# Recognition of the immunity protein TriTu by an antibody Fv

A lone arginine stands out among the aspartates and glutamates of this site on a TriTu family immunity protein from Bacillales. Beside it lies a hydrophobic patch, bordered by a loop.

Target: MLTLLKEWLSQNEKKLEGLGIKLDDLTYSVEGSPDPSLSVDHVSDSSMGRITVWSSKKIDIEVIDFNTGDTKLYEQKEITDDFPNFDLLLENYVKNMQ

Starting Fv: VH: EVKLQESGGGLVQPGGSLKLSCATSGFTISQYYMYWVRQTPEKRLEWVAYIPFDNNITYYPDTVKGRFTISRDNAKNTLYLQMSRLKSEDTAMYYCARGTFLFIFNYWGQGTTVTVSS VL: DIVLTQSPSSLSASLGDTITITCHASQNRYSRISWYQQKPGNIPKLLIYKRKYLFTGVPSRFSGSGSGTGFTLTISSLQPEDIATYYCQQDLHDPVTFGGGTKLEIK

A model of the two together, with the target as the first chain:
Amino acid sequence: MLTLLKEWLSQNEKKLEGLGIKLDDLTYSVEGSPDPSLSVDHVSDSSMGRITVWSSKKIDIEVIDFNTGDTKLYEQKEITDDFPNFDLLLENYVKNMQ
Amino acid sequence: EVKLQESGGGLVQPGGSLKLSCATSGFTISQYYMYWVRQTPEKRLEWVAYIPFDNNITYYPDTVKGRFTISRDNAKNTLYLQMSRLKSEDTAMYYCARGTFLFIFNYWGQGTTVTVSS
Amino acid sequence: DIVLTQSPSSLSASLGDTITITCHASQNRYSRISWYQQKPGNIPKLLIYKRKYLFTGVPSRFSGSGSGTGFTLTISSLQPEDIATYYCQQDLHDPVTFGGGTKLEIK
């Protein structure tokens, strides 16, 4: 799950930058966590966003207004497929980051 | 204007119970992470509960797990902390706080004092 | 639990000074450190988030830096209103934990 998100980020980096969405940080859970996770932070002129995936196939998607801290998007989902379509999962994320 | 106001604090004996309330206004409580944070007489800050946007899952440190329950009423814009089996080390000023994944504690209430003493 | 150790626990400085407060984490925090100011008799207020970003309305004389296990808050051109206790806070692992605080006094 974590590797698949990382691959999606690599494949979509230029597309996101063209939309004004820049990678800010990558953060992993501590080594030896029973449910390893990867968090990805993006920043734009309007918003900051975070995508978190767990090895247990959970995903959190969050976007806030950069200046006010108001929530623009909050989604918490369970991924049923071993090879999810991140383009679909993150469609609303990319829209709200613009 | 964002406002948070705690109530329900007081003096209680060890083993006792209290229910704290946090009245909020100026925002939709279901769109934020809501927290309870306490400040001990020694001025240490300790997180004691949070509830994310989703009401299905609540989180606690081991020091209060099983004794404290956070909840919220979205229709009333009110956050609650049910405390039971109180100990002297639970004596503190209790704050409710609003946050996001980025601004963990960016708005705080004025606090309500809980004193656990025999 | 993640232990945050602030240094110094207190300090006294003159108006116009530049001071630095450190926060050492027991494990890697990446960028997940925030700083709070609590003036005497007041509630805590957010100053800095994600180690380096200033919260809205915070004067530019405040800055934050660091990564991994070592983080700093720097206050330049100290003003009288900067008398406060300063706390670092991590949010990467539950429970969310705070440093022990640094009390700043101005001579």
């Amino acid at each position: 799950m974590l590797t698949l998100l990382k691959e999606w980020l690599s494949q979509n980096e230029k597309k996101l930058e063209g939309l004004g969405i820049k990678l800010d940080d990558l953060t992993y859970s501590v080594e030896g966590s029973p449910d390893p996770s990867l968090s990805v932070d993006h920043v734009s002129d309007s918003s900051m966003g975070r995508i978190t995936v767990w090895s247990s196939k959970k995903i959190d998607i969050e976007v806030i207004d950069f200046n006010t801290g108001d929530t623009k998007l909050y989604e918490q989902k369970e991924i049923t497929d071993d090879f999810p379509n991140f383009d679909l999962l993150l469609e609303n994320y990319v829209k709200n980051m613009q | 204007e964002v406002k948070l106001q705690e109530s329900g604090g007081g003096l209680v004996q060890p083993g006792g119970s209290l229910k704290l309330s946090c009245a909020t206004s100026g925002f939709t409580i279901s769109q934020y992470y809501m927290y309870w944070v306490r400040q001990t007489p020694e001025k240490r800050l300790e997180w004691v509960a949070y509830i994310p946007f989703d009401n299905n899952i609540t989180y606690y440190p081991d020091t209060v797990k099983g004794r404290f329950t956070i909840s919220r009423d979205n229709a009333k814009n009110t956050l609650y902390l049910q405390m039971s089996r109180l100990k002297s080390e639970d004596t503190a000023m209790y704050y409710c706080a609003r946050g996001t994944f980025l601004f963990i504690f960016n708005y705080w209430g004025q606090g309500t004092t809980v004193t656990v003493s025999s | 639990d993640i232990v945050l150790t602030q240094s110094p626990s207190s300090l006294s400085a003159s108006l116009g000074d530049t001071i630095t407060i450190t926060c050492h984490a027991s494990q890697n925090r990446y960028s997940r450190i925030s700083w709070y100011q609590q003036k005497p008799g007041n509630i805590p207020k957010l100053l800095i988030y994600k180690r380096k970003y200033l919260f809205t309305g915070v004067p530019s004389r405040f800055s934050g830096s660091g990564s991994g296990t070592g983080f700093t808050l720097t206050i330049s051109s100290l003003q009288p209103e900067d008398i406060a206790t300063y706390y670092c806070q991590q949010d990467l692992h539950d429970p969310v934990t705070f440093g022990g605080g640094t009390k700043l006094e101005i001579k």

Numbering runs sequentially along each chain rather than following an antibody scheme. Binder residues are marked heavy or light, and all others belong to the target. All structures and effects on binding described here come from a predictive model, not from experiment.

At the start, heavy Phe101 lies against that arginine, Arg50, and the hydrophobic Met48 and Ile64, while light Lys50 pairs with Asp24, Asp25 and Asp41. Each mutant is built on and compared with the baseline, the best design so far.

## The acidic strands

The first mutant, heavy p.Tyr33Asp with light p.Tyr30Lys, ranks far worse. In the baseline, heavy Tyr33 hydrogen-bonds to Glu62, and light Tyr30 rests on Thr27 and Tyr28. The mutant cannot be placed reliably on the target. Losing two rings and bringing a carboxylate toward Glu62 are plausible causes.

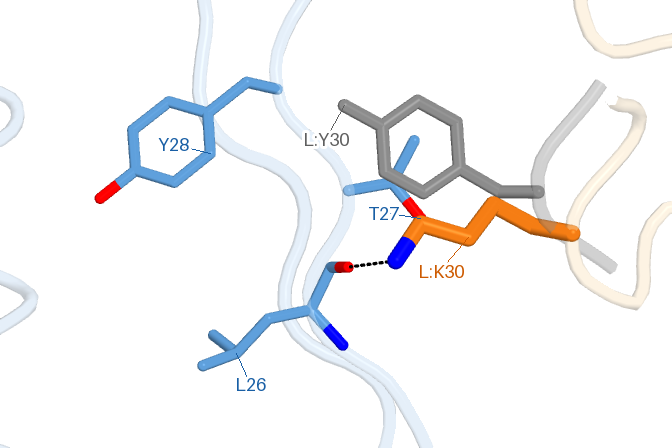
Light p.Tyr30Lys near target Thr27 and Tyr28, with the old side chain gray, the new one orange and target residues blue. Each close-up shows one of several predicted models, with close polar atoms joined by dashes; the text follows the consensus of the predictions, so the two can differ.

Heavy p.Tyr33Glu with light p.Lys50Glu is predicted to be strongly deleterious. No dependable binding geometry emerges. Acids replace both the hydrogen-bond partner of Glu62 and the lysine that bridges three aspartates, probably turning attraction into repulsion.

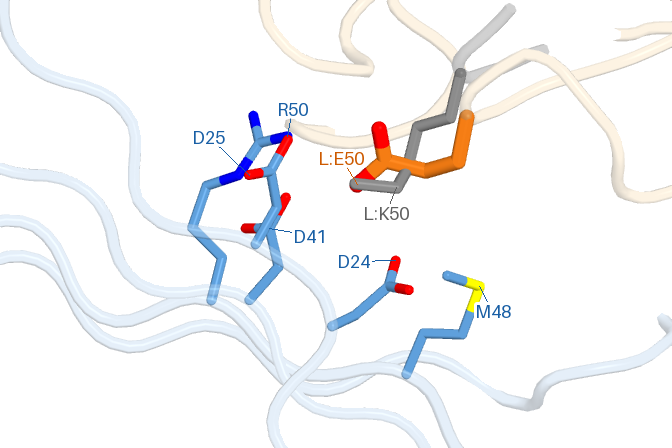
Light p.Lys50Glu with target Asp24, Asp25, Asp41, Met48 and Arg50.

## The edge around Thr71 and Tyr74

Heavy p.Pro52Arg and heavy p.Asp54Lys together are expected to enhance affinity, and both enter the baseline. Neither original residue has a steady target contact. Heavy Arg52 only grazes Asp60 and Tyr74, and heavy Lys54 finds no partner, although heavy Tyr32 gains contacts with Thr71 and heavy Tyr33 with Tyr74. Added positive charge may suit the acidic surface even at a distance.

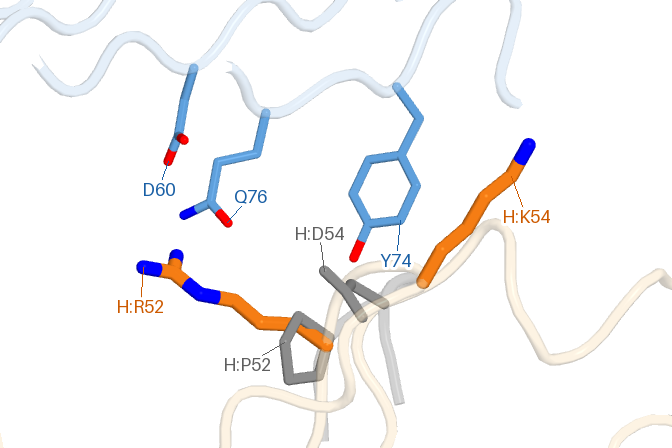
Heavy p.Pro52Arg and heavy p.Asp54Lys with target Asp60, Tyr74 and Gln76.

Combining heavy p.Tyr32Ser with light p.Ser31Tyr gives a mutant that ranks far worse. Heavy Tyr32 normally lies on Thr71 and bonds to its backbone, while light Ser31 bonds to Asp25. The mutant's placement is uncertain, but serine may be too small for the first role and tyrosine too bulky for the second.

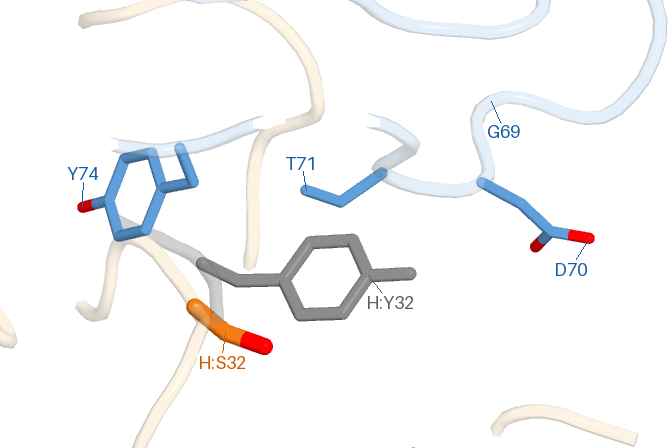
Heavy p.Tyr32Ser, overlaid on the earlier design's pose, with target Gly69, Asp70, Thr71 and Tyr74.

## The hydrophobic patch

Heavy p.Arg98Ser with heavy p.Phe103Leu is expected to reduce affinity. The phenylalanine covers Ile64, Phe66 and Gly69, whereas leucine reaches only Gly69, and serine loses the arginine's faint contact with that glycine. Heavy-chain bonds to Thr71 also disappear. New packing by light Tyr53 on Met48 and Phe66 apparently fails to compensate.

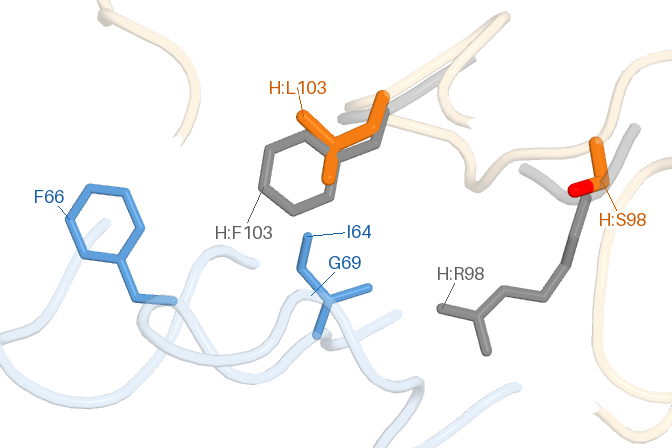
Heavy p.Phe103Leu and heavy p.Arg98Ser with target Ile64, Phe66 and Gly69.

For heavy p.Phe101Tyr with light p.Tyr53Lys, the predicted effect is strongly deleterious. Heavy Phe101 nestles among Met48, Gly49, Arg50, Glu62, Val63 and Ile64, and light Tyr53 bonds to Asp24. The mutant yields no trustworthy complex. An added hydroxyl may fit poorly in such close surroundings, though losing the light-chain tyrosine could matter as much.

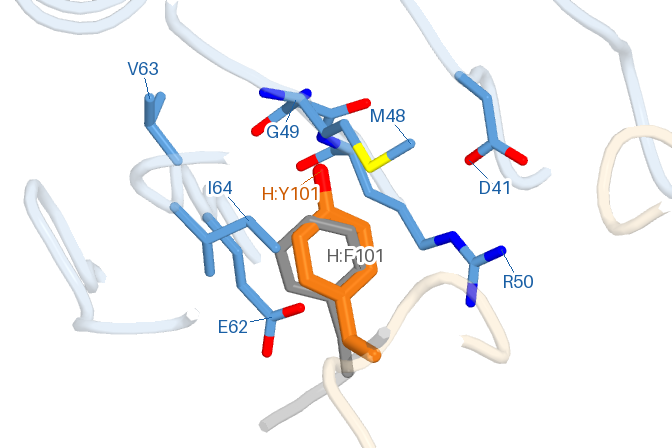
Heavy p.Phe101Tyr among target Met48, Arg50, Glu62 and Ile64.

## The flanks at Thr27 and Tyr74

Heavy p.Phe53Ser with light p.Arg32Tyr ranks worse. Serine trades broad packing on Asp60, Tyr74, Glu75 and Gln76 for a hydrogen bond to Gln76. Tyrosine removes a positive charge near Arg50, packs more widely and bonds to Asp41. However, the Fv shifts, losing its bonds to Thr71 and the link from heavy Tyr33 to Glu62, which may outweigh those local gains.

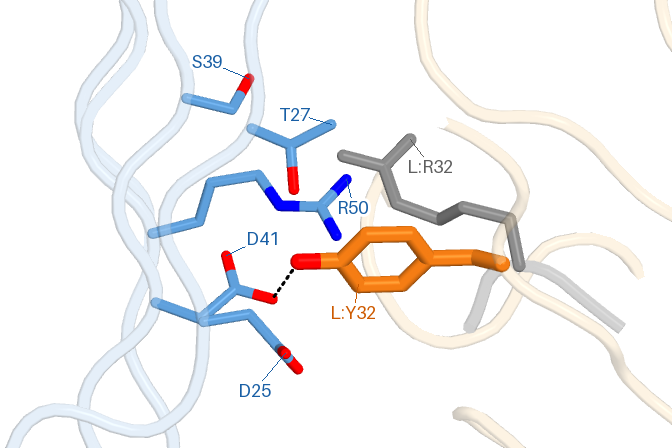
Light p.Arg32Tyr with target Asp25, Thr27, Asp41 and Arg50.

The pairing of heavy p.Gln31Asp and heavy p.Phe53Pro is predicted to be beneficial and is carried forward. Aspartate keeps the backbone hydrogen bond to Thr71. Proline touches only Tyr74, but heavy Arg52 now bonds to that tyrosine and heavy Lys54 packs against it. The large phenyl ring is thus dispensable here, perhaps because proline shapes the loop so that its neighbours engage.

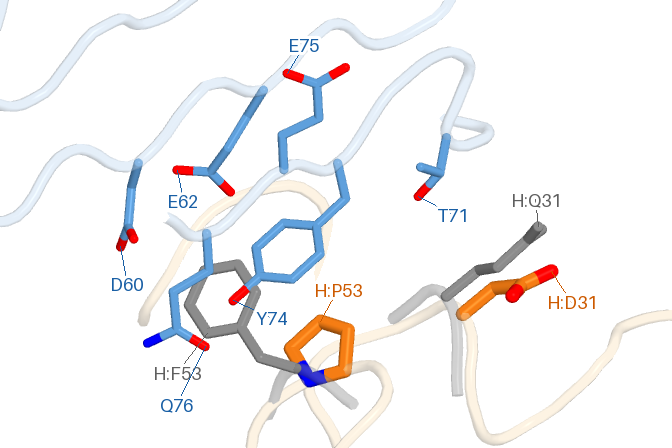
Heavy p.Phe53Pro and heavy p.Gln31Asp with target Asp60, Thr71, Tyr74 and Gln76.

## The loop from Phe66 to Gly69

With light p.Thr56Gly and light p.Pro95Ser, the design ranks better and becomes the baseline. Threonine's hydrogen bond to the Asn67 backbone gives way to one between the two main chains. Heavy Asn106 and light Tyr49 gain bonds to the backbones of Thr68 and Phe66 respectively, and light Arg32 gains one to Thr27. Glycine may let the loops fit more closely. Light position 95 has no steady contact before or after, though it could act indirectly.

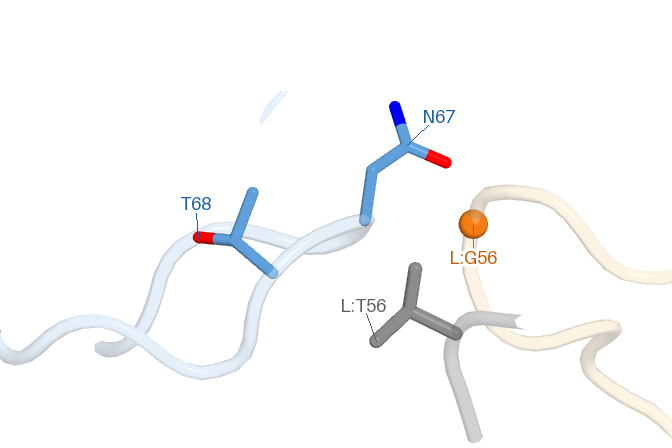
Light p.Thr56Gly beside target Asn67 and Thr68.

Heavy p.Thr100Val plus heavy p.Asn106Trp is predicted to be deleterious. Valine preserves packing on Ile64 and Gly69, while tryptophan keeps the Thr68 backbone bond and adds packing. These contacts do not explain the result. Elsewhere, gains are mixed with losses, including the contact of heavy Leu102 with Met48.

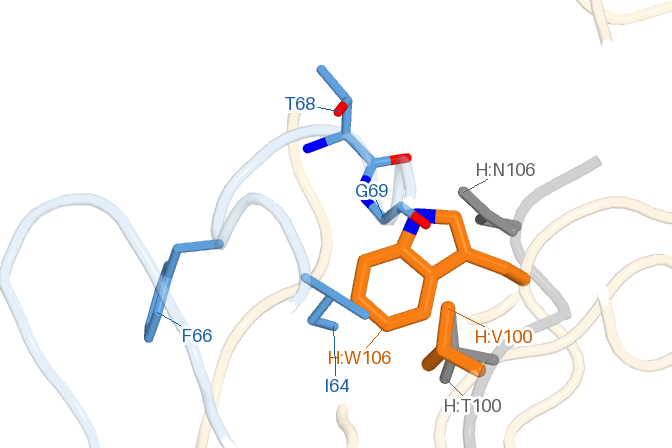
Heavy p.Asn106Trp and heavy p.Thr100Val with target Ile64, Thr68 and Gly69.

## Glu62 and the neighbouring loop

Heavy p.Tyr33Trp with the reversion light p.Gly56Thr is expected to reduce affinity sharply. Tryptophan still bonds to Glu62 but lacks the tyrosine's packing on Tyr74, and heavy Asp31 releases Thr71. Threonine bonds to the Asn67 backbone without glycine's main-chain pairing, and light Phe55 leaves Asn67. Two separate regions appear to loosen at once.

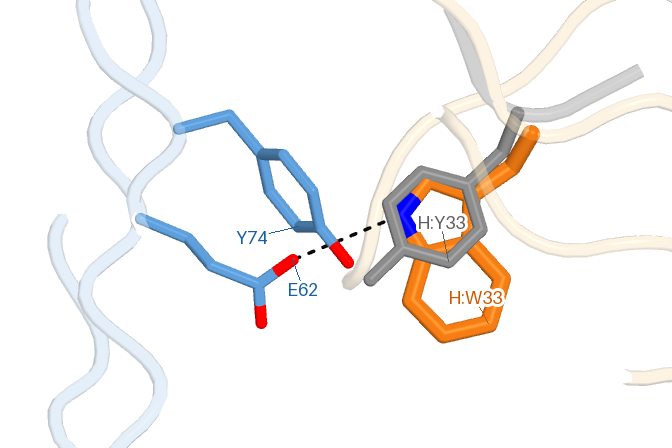
Heavy p.Tyr33Trp with target Glu62 and Tyr74.

When light p.Gly56Thr accompanies heavy p.Asn106Trp, the mutant ranks worse. Threonine has no steady partner, and tryptophan merely rests on Gly69. The bonds from these positions to the Asn67 and Thr68 backbones are both gone, a likely source of the penalty.

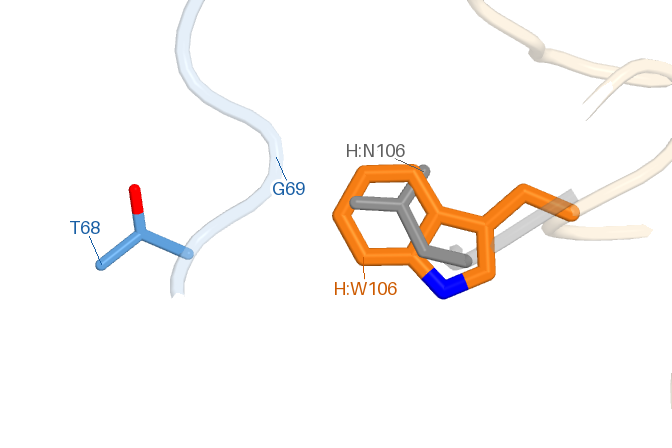
Heavy p.Asn106Trp beside target Thr68 and Gly69.

Introducing heavy p.Tyr33Trp and heavy p.Asn106Trp together is expected to reduce affinity. The first tryptophan only brushes Glu62 and Tyr74. The second packs against Ile64, Thr68 and Gly69 but lacks asparagine's hydrogen bond. Extra aromatic surface seems a poor substitute for well-placed polar groups.

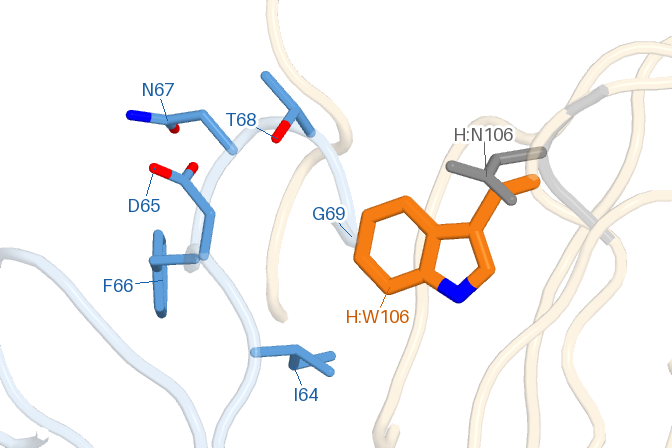
Heavy p.Asn106Trp with the target segment from Ile64 to Gly69.

Heavy p.Tyr33Trp with heavy p.Thr100Val ranks worse. Tryptophan retains the Glu62 bond without the Tyr74 packing, and valine touches Ile64 but no longer Gly69. Heavy Asp31 again loses its Thr71 bond. Every mutant with tryptophan at heavy position 33 packs less on Tyr74 from that position, suggesting a poorer fit than tyrosine.

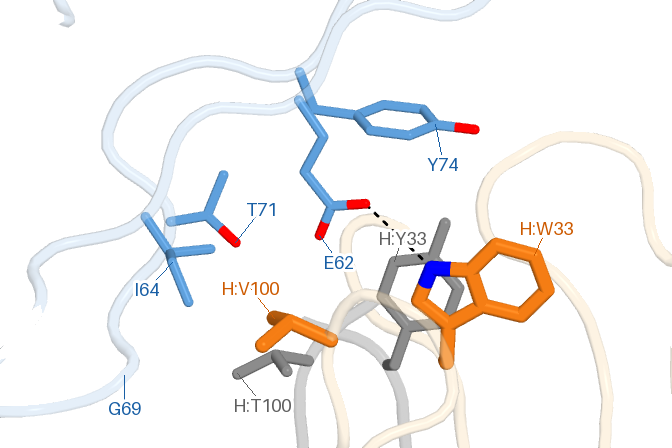
Heavy p.Thr100Val and heavy p.Tyr33Trp with target Glu62, Ile64, Gly69 and Tyr74.

## Between Thr27 and Arg50

Light p.Arg32Leu with light p.Gly56Thr is predicted to be strongly deleterious. Leucine still packs against Thr27 but cannot supply arginine's hydrogen bond. Threonine scarcely reaches Asn67, and heavy Asn106 loses its bond to Thr68. Any relief of repulsion from Arg50 seems too small to offset these losses, and the baseline stands.

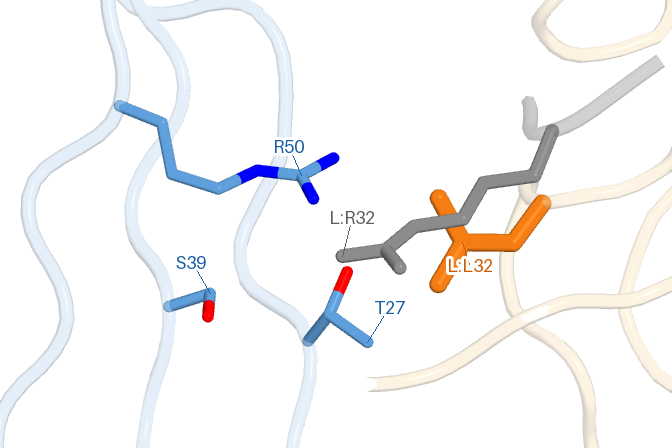
Light p.Arg32Leu with target Thr27, Ser39 and Arg50.

## The whole interface

The best design carries heavy p.Gln31Asp, p.Pro52Arg, p.Phe53Pro and p.Asp54Lys, with light p.Thr56Gly and p.Pro95Ser. It ranks far better than the start, and its interface is predicted with confidence.

Final Fv: VH: EVKLQESGGGLVQPGGSLKLSCATSGFTISDYYMYWVRQTPEKRLEWVAYIRPKNNITYYPDTVKGRFTISRDNAKNTLYLQMSRLKSEDTAMYYCARGTFLFIFNYWGQGTTVTVSS VL: DIVLTQSPSSLSASLGDTITITCHASQNRYSRISWYQQKPGNIPKLLIYKRKYLFGGVPSRFSGSGSGTGFTLTISSLQPEDIATYYCQQDLHDSVTFGGGTKLEIK

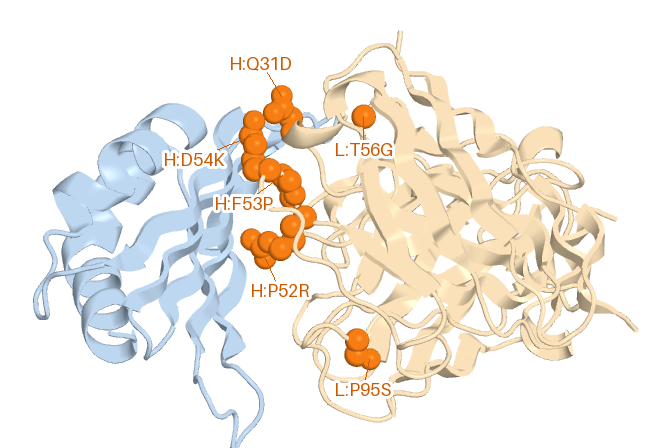
The final complex, with the target pale blue, the binder pale orange and side chains that differ from the start as orange spheres.

Because every mutant combines two changes, preferences at single positions remain inferences. The predictions favor a hydrophobic centre, with heavy Phe101 against Arg50 and Ile64, heavy Thr100 on Ile64, and heavy Leu102 and light Tyr53 on Met48. Around it they favor bases facing the target's acids: light Lys50 at Asp24 and Asp41, heavy Arg52 at Asp60, and heavy Arg98 at Asp70.

At the margins, they favor heavy Tyr33 spanning Glu62 and Tyr74, compact heavy Pro53 on Tyr74, and light Arg32 bonding to Thr27 despite the nearby Arg50. Along the target loop, they favor small residues that bond to its backbone, namely light Gly56 and heavy Asn106.

They disfavor combinations that put acids at heavy 33 or light 50, tryptophan at heavy 33 or 106, or threonine back at light 56, as well as those that replace heavy Tyr32, heavy Phe101 or heavy Phe103. On this surface, complementary charge and well-placed hydrogen bonds appear to count for more than added bulk.